Designing a minibinder for a Modestobacter carboxypeptidase regulatory-like domain-containing protein

This site asked a small helical binder to cover greasy and charged surfaces at once. The target, a carboxypeptidase regulatory-like domain-containing protein from Modestobacter, offered a helix rich in leucine and valine alongside loops and strands where nonpolar side chains mingled with acids and arginines. A binder had to bury the nonpolar groups without stranding the polar ones.

Target sequence: MSTSDLPDDELVRRLARAVAVHDPVPPELLAFAREAFTWRTVDAELAELVADSRETAGAGLRGPSDVRLLTFSAGDQQLDLELLVDGATRRLVGELTPAGPAHVVVEHAGGTLTEDADELGRFLVAGVPPGRIRVRCEPAGGTAVVTPWLDD

Starting binder, 92 residues: SLLDEFFEFLASLLSQYQAEMVADYVIFGSFDYHKEKIISLVVRRARRLAAGGGPGARYREIAESMSDEELKRIVRIIYDIMSRRLKRRLEQ

Predicted structure:
């Protein structure tokens, strides 16, 4: 079963139907974009999601302690995140490699949360609202890194 | 069909970048700033998930039958369709 045998117009039609499965655009996405514009002031490298425990654990949000483990890569930098359910909110525990201090910004539909990573590149952000978030790390010695949109 | 399901799978992976696509449009007036990076990331993730043991494994043979060029072409078409839909919503 190969796409190389499909006429271009049929391929486009079938792809348009596939896209329609994900329409409409979620309202929080538009709000998130306005907030990203407000808080975005520097160039940052868009990180690649290279591991997500949700993808290897099978069912949805299940994990040993309602923990989701995420690994992001951007150039020589790596960002390891643990997202823990904490009642009505989340706790985000992170580690930036290479080790060193950084400003950390968690962006969400309602605003931002800020923390500093220590000399080991470690940080904790409490009170993270449920829903879609984005994490930006601004290391003292290096290029800023931003994650893609993370679904809850 | 399985092929149509694979197209939906690719679309679902790309949809995770809609926030970045919208931000590009709002900040730079174009969806092009991250376009090729996002397409490459989607293709790489699609191959990783198809080669793994999760639900994406059902697409292993389809993904292996396609070159990177073919996959990028498909994802680029999806990207352009999604961009047009996002633009319409943002301009309302």

All structures and binding outcomes here were computed, with none measured. Each variant was built on the best design so far, called the current lead, and compared with it. Mutations always refer to the binder.

R45D reversed a charge in the binder's second helix, where Arg45 formed a salt bridge with target Glu55. Following this mutation, the target was predicted to be bound less well than by the current lead. The variant could not be placed reliably, but setting one carboxylate opposite another plausibly turned attraction into repulsion.

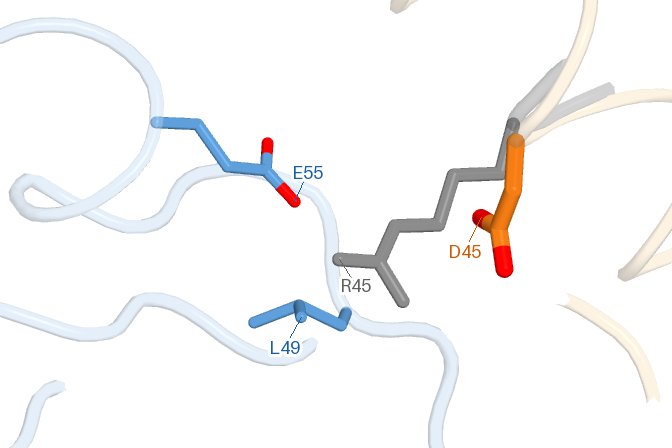
R45D, overlaid on the earlier pose near target Leu49 and Glu55, with the old side chain gray, the new one orange and target residues blue. Throughout, dashed lines are the polar contacts of just the one model drawn; some don't hold up in repeat predictions, and the text doesn't count them.

E20D shortened an acid in the first helix that lay against target Leu46 and paired with target Arg134. Per the model, it probably lowered affinity by a large margin. No dependable pose emerged. In this setting, aspartate may have lacked the reach to maintain the salt bridge.

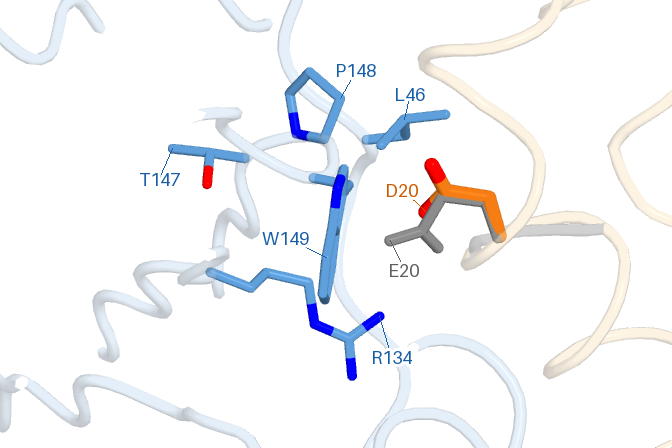
E20D, overlaid on the earlier pose, with target Leu46, Arg134, Pro148 and Trp149.

I27Y/L49K changed Ile27 in the first helix, which had no consistent partner, and Leu49 in the second, which rested on target Glu55. After these mutations, the binder showed a predicted loss in affinity, and its position became uncertain. The bulky tyrosine or the loss of leucine packing could have been responsible; the pair did not separate them.

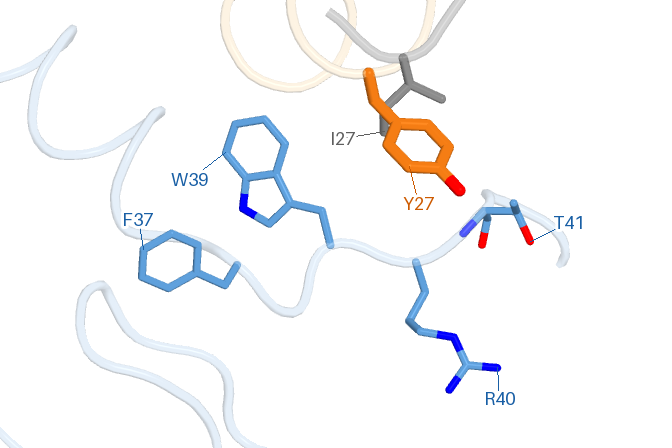
I27Y, with target Phe37, Trp39, Arg40 and Thr41.

E70Y put an aromatic ring in the binder's C-terminal helix, where Glu70 only grazed target Ser2, Thr3 and Ser4. The variant was predicted to lose a great deal of affinity. It had no well-defined binding mode, and the faint original contacts did not explain so large an effect.

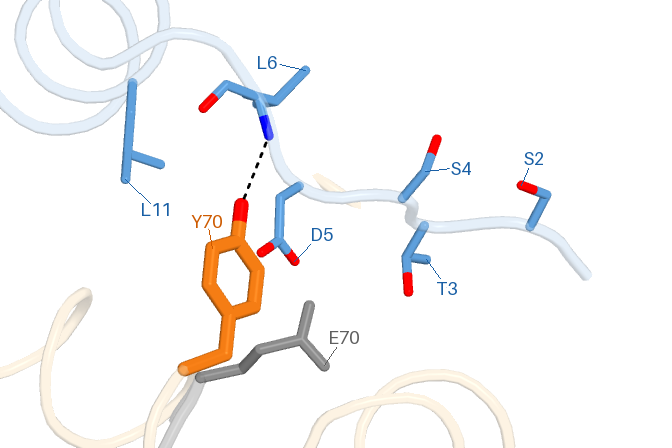
E70Y, with target Ser2 through Leu6 and Leu11.

E70P replaced the same lightly engaged glutamate with proline. In silico, affinity declined sharply relative to the current lead, again without a trustworthy pose. Proline can disrupt a helix, but since tyrosine had also fared badly, a shared explanation may be loss of the carboxylate beside the hydroxyl-rich N-terminus of the target.

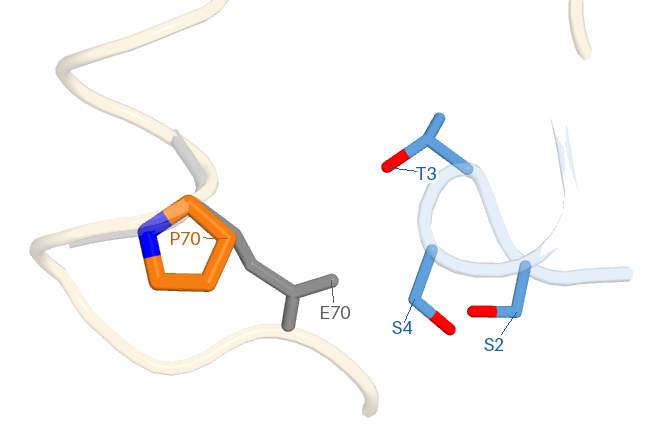
E70P, overlaid on the earlier pose, with target Ser2, Thr3 and Ser4.

Q18N trimmed a first-helix glutamine that packed against target Leu29. Following this mutation, the target was expected to be bound about as well as before. Asn18 merely brushed target Asp23, Pro24 and Leu29, suggesting that the original packing contributed little. The mutation was not kept.

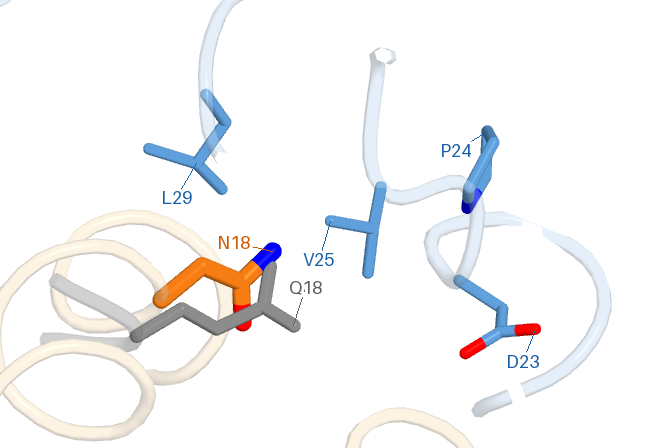
Q18N, with target Asp23, Pro24, Val25 and Leu29.

A19L/K37W enlarged Ala19, which sat against target Phe32 and Trp149, and replaced Lys37 in the second helix, which hydrogen-bonded to the backbone of target Leu46. Per the model, the pair probably weakened binding. The complex was poorly defined. Crowding at position 19 and a lost hydrogen bond at 37 were both possible causes.

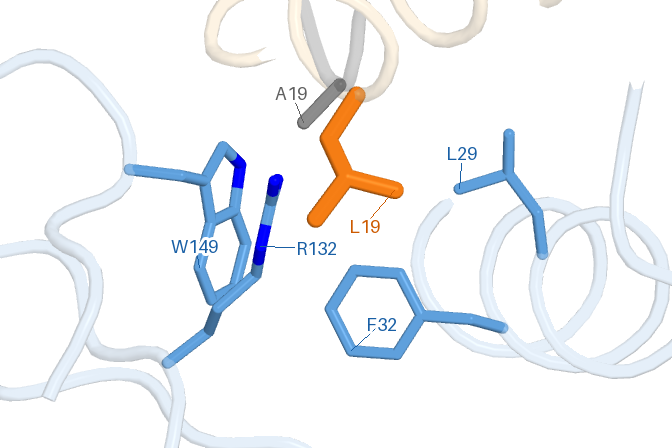
A19L, with target Leu29, Phe32, Arg132 and Trp149.

D4N/E70Y neutralized Asp4, the first-helix salt-bridge partner of target Arg14, and again substituted Glu70 beside the target's N-terminus. After these mutations, the binder showed a large predicted loss in affinity and no settled pose. E70Y alone had already caused a large drop, so the cost of D4N remained unknown.

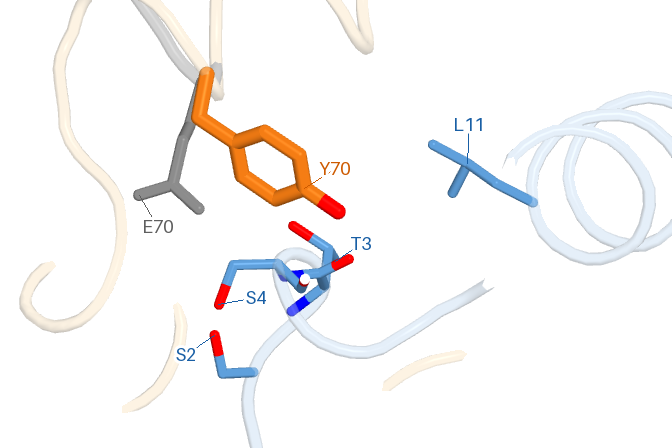
E70Y from the double mutant, overlaid on the earlier pose, with target Ser2, Thr3, Ser4 and Leu11.

L41F enlarged a second-helix leucine that lay on target Leu46 and Glu48. The variant was predicted to gain substantially in affinity and became the current lead. Phe41 retained those partners and added target Ala47, although binder Leu3 lost contact with target Met1. The broad, flat ring probably covered this loop-to-strand stretch more completely than leucine had.

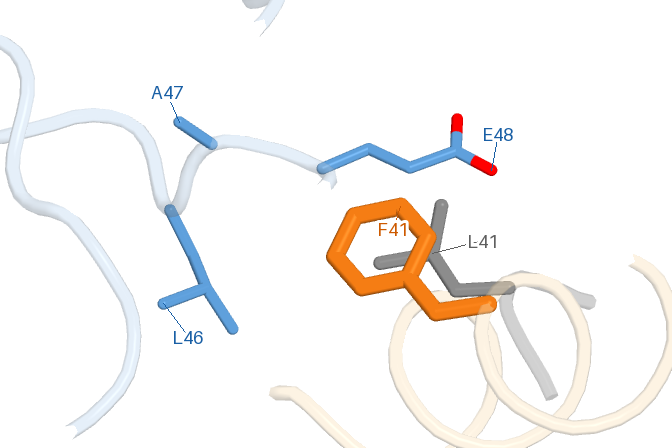
L41F, with target Leu46, Ala47 and Glu48.

E20K reversed the charge of Glu20, which in the new lead packed on target Pro148 and hydrogen-bonded to the backbone of target Trp149. In silico, affinity fell far below that of the current lead. No convincing pose was found. Lysine cannot accept a hydrogen bond as a carboxylate does, and it may also have been repelled by target Arg134.

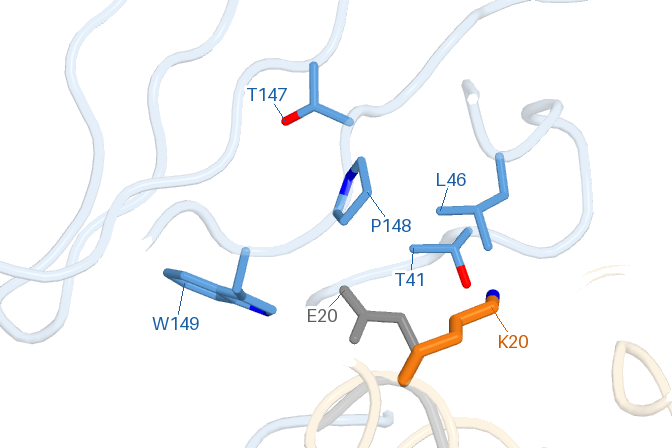
E20K, overlaid on the earlier pose, with target Thr41, Leu46, Pro148 and Trp149.

K37R/R89Y altered Lys37, now in a salt bridge with target Glu45, and Arg89 in the C-terminal helix, which leaned on target Val25. Following these mutations, the target was predicted to be bound about as well as by the current lead. Arg37 preserved the salt bridge, packed on target Glu45 and Leu46, and hydrogen-bonded to the Leu46 backbone, while Tyr89 lay on target Pro24. Elsewhere, new contacts formed with target His22, Leu29 and Phe37, but binder Arg85 lost its salt bridge to target Asp23. Gains and losses may have cancelled, and neither mutation was kept.

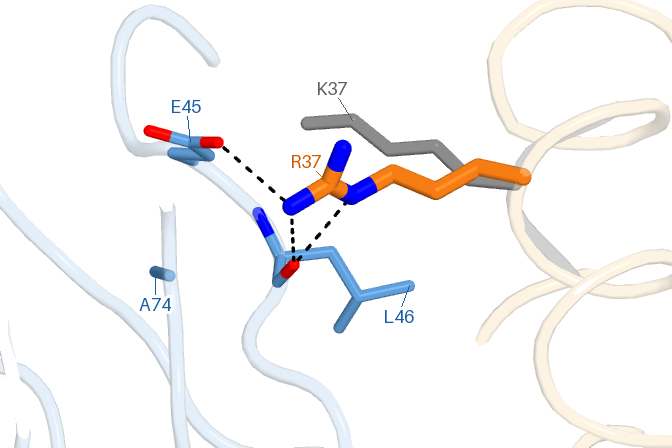
K37R, with target Glu45, Leu46 and Ala74.

K37A/R44Q removed positive charges from the second helix, where Lys37 paired with target Glu45 and Arg44 both packed and paired with target Glu48. Per the model, this probably reduced affinity. Ala37 had no lasting contact and Gln44 scarcely reached Glu48. Losing the salt bridges to this acidic stretch was the likely cause, though their individual shares were unresolved.

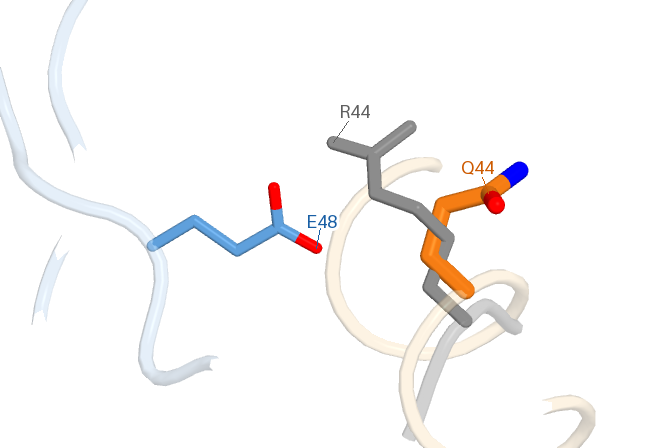
R44Q, with target Glu48.

E20D/H34R shortened Glu20, beside target Pro148 and Trp149, and replaced His34, a loop residue resting on target Leu46. After these mutations, the binder showed a predicted gain in affinity and became the current lead. Asp20 kept the Pro148 contact and the hydrogen bond to the Trp149 backbone, and also packed against Trp149. Arg34 stayed on Leu46, despite approaching the like-charged target Arg134, and binder Leu3 regained target Met1. E20D alone had fared very poorly in the starting design, so its effect apparently depended on Phe41, Arg34 or both. Neither new mutation could be credited alone.

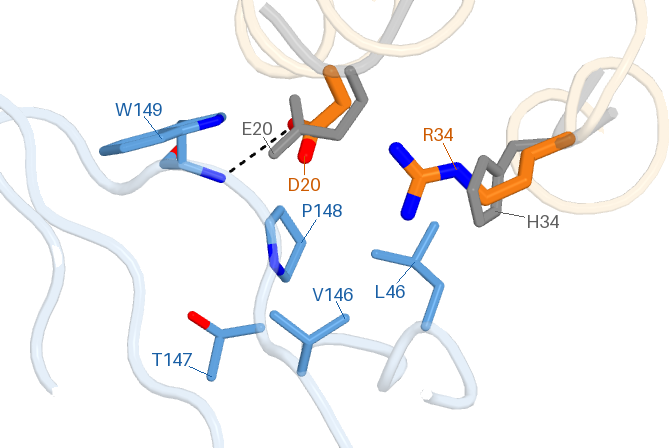
E20D/H34R, with target Leu46 and Val146 through Trp149.

R34K exchanged the arginine lying on target Leu46, near target Arg134, for another cation. The variant was predicted to lose affinity. Lys34 still touched Leu46 and avoided the close approach to Arg134, but binder Phe28 lost target Val42. Charge alone was evidently insufficient, and the flat guanidinium group may have fitted this surface better.

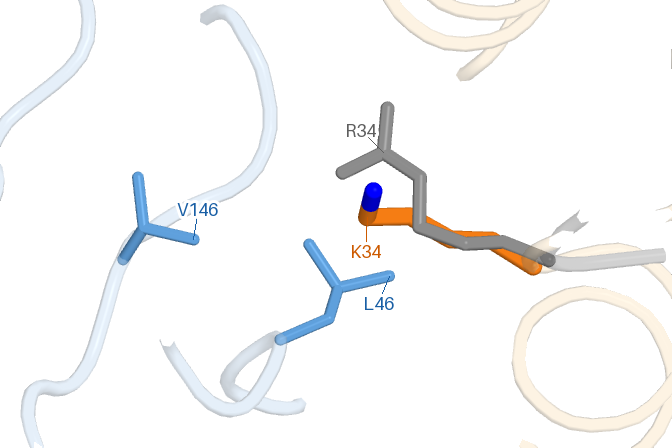
R34K, with target Leu46 and Val146.

F41M replaced the ring covering target Leu46, Ala47 and Glu48 with a flexible chain. In silico, affinity declined steeply. Met41 reached only Leu46 and Glu48, as leucine had, and binder Arg48 lost its hydrogen bond to the backbone of target Val50. New polar contacts from binder Lys37 to target Glu45 and Leu46 did not compensate. The result supported the inference that the ring's wider coverage mattered.

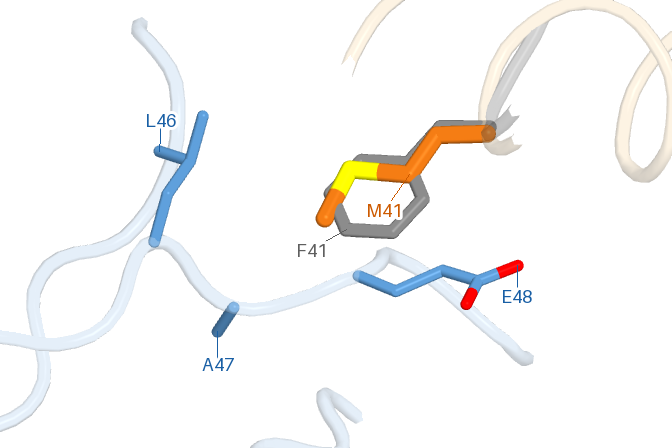
F41M, with target Leu46, Ala47 and Glu48.

I27S put a small polar residue in place of Ile27, which by now lightly touched target Ala36 and Thr41. Following this mutation, the target was predicted to be bound better, and the variant became the current lead. Ser27 hydrogen-bonded to the Thr41 backbone, binder Ala23 and Asp24 also formed hydrogen bonds with Thr41, and binder Ala19 met target Trp39. Binder Phe28 lost target Val42, while Arg34 was no longer close to target Arg134. The smaller side chain probably let the target loop settle against the first helix, with the hydroxyl satisfying a backbone group.

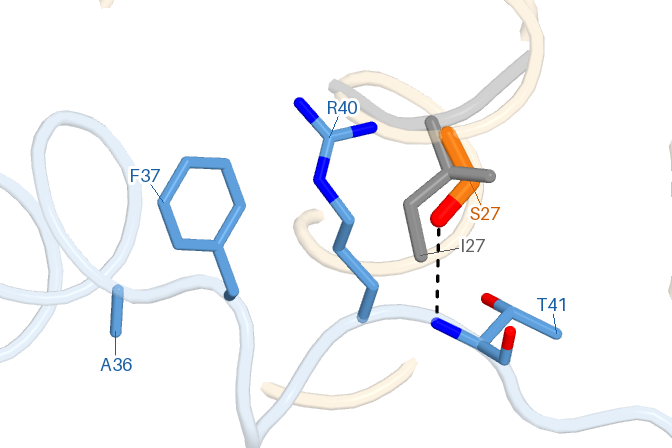
I27S, with target Ala36, Phe37, Arg40 and Thr41.

The best design overall carried E20D, I27S, H34R and L41F. It had a confidently modelled interface and was predicted to bind far better than the starting design.

Final sequence: SLLDEFFEFLASLLSQYQADMVADYVSFGSFDYRKEKIISFVVRRARRLAAGGGPGARYREIAESMSDEELKRIVRIIYDIMSRRLKRRLEQ

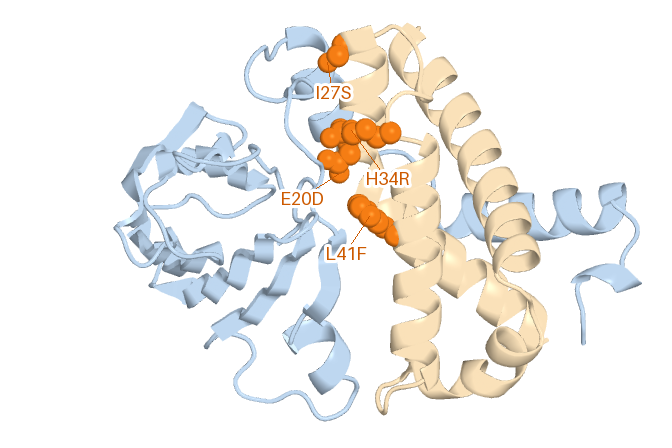
The final complex, with the target pale blue, the binder pale orange and side chains that differ from the start as orange spheres.

The predictions favored a binder with a broad nonpolar face for the target's N-terminal helix. Binder Phe7, Ala11, Ile74, Ile77, Ile78, Ile81 and Met82 covered the surface formed by target Leu11, Val12, Leu15 and Val19, flanked by salt bridges from binder Asp4 to target Arg14 and binder Arg73 to target Asp8. These contacts persisted from start to finish, although none was tested in isolation.

Among the tested positions, the predictions favored phenylalanine at 41 across target Leu46 to Glu48, serine at 27 beside target Thr41, and arginine over lysine at 34. Position 20 suited an acid near target Trp149, with aspartate favored only in the company of Phe41 and Arg34. The second helix did best with positive charges facing the target's glutamates, most clearly Arg45 opposite Glu55. Glu70 was worth retaining, and in the final model it hydrogen-bonded to target Ser2 and Thr3.

The changes to avoid, by these predictions, were charge reversal at 20 or 45, tyrosine or proline at 70, a nonaromatic chain such as leucine or methionine at 41, and removal of the charges at 37 and 44 together. Larger residues at 19 and 27 were suspect, but had been tried only alongside other mutations.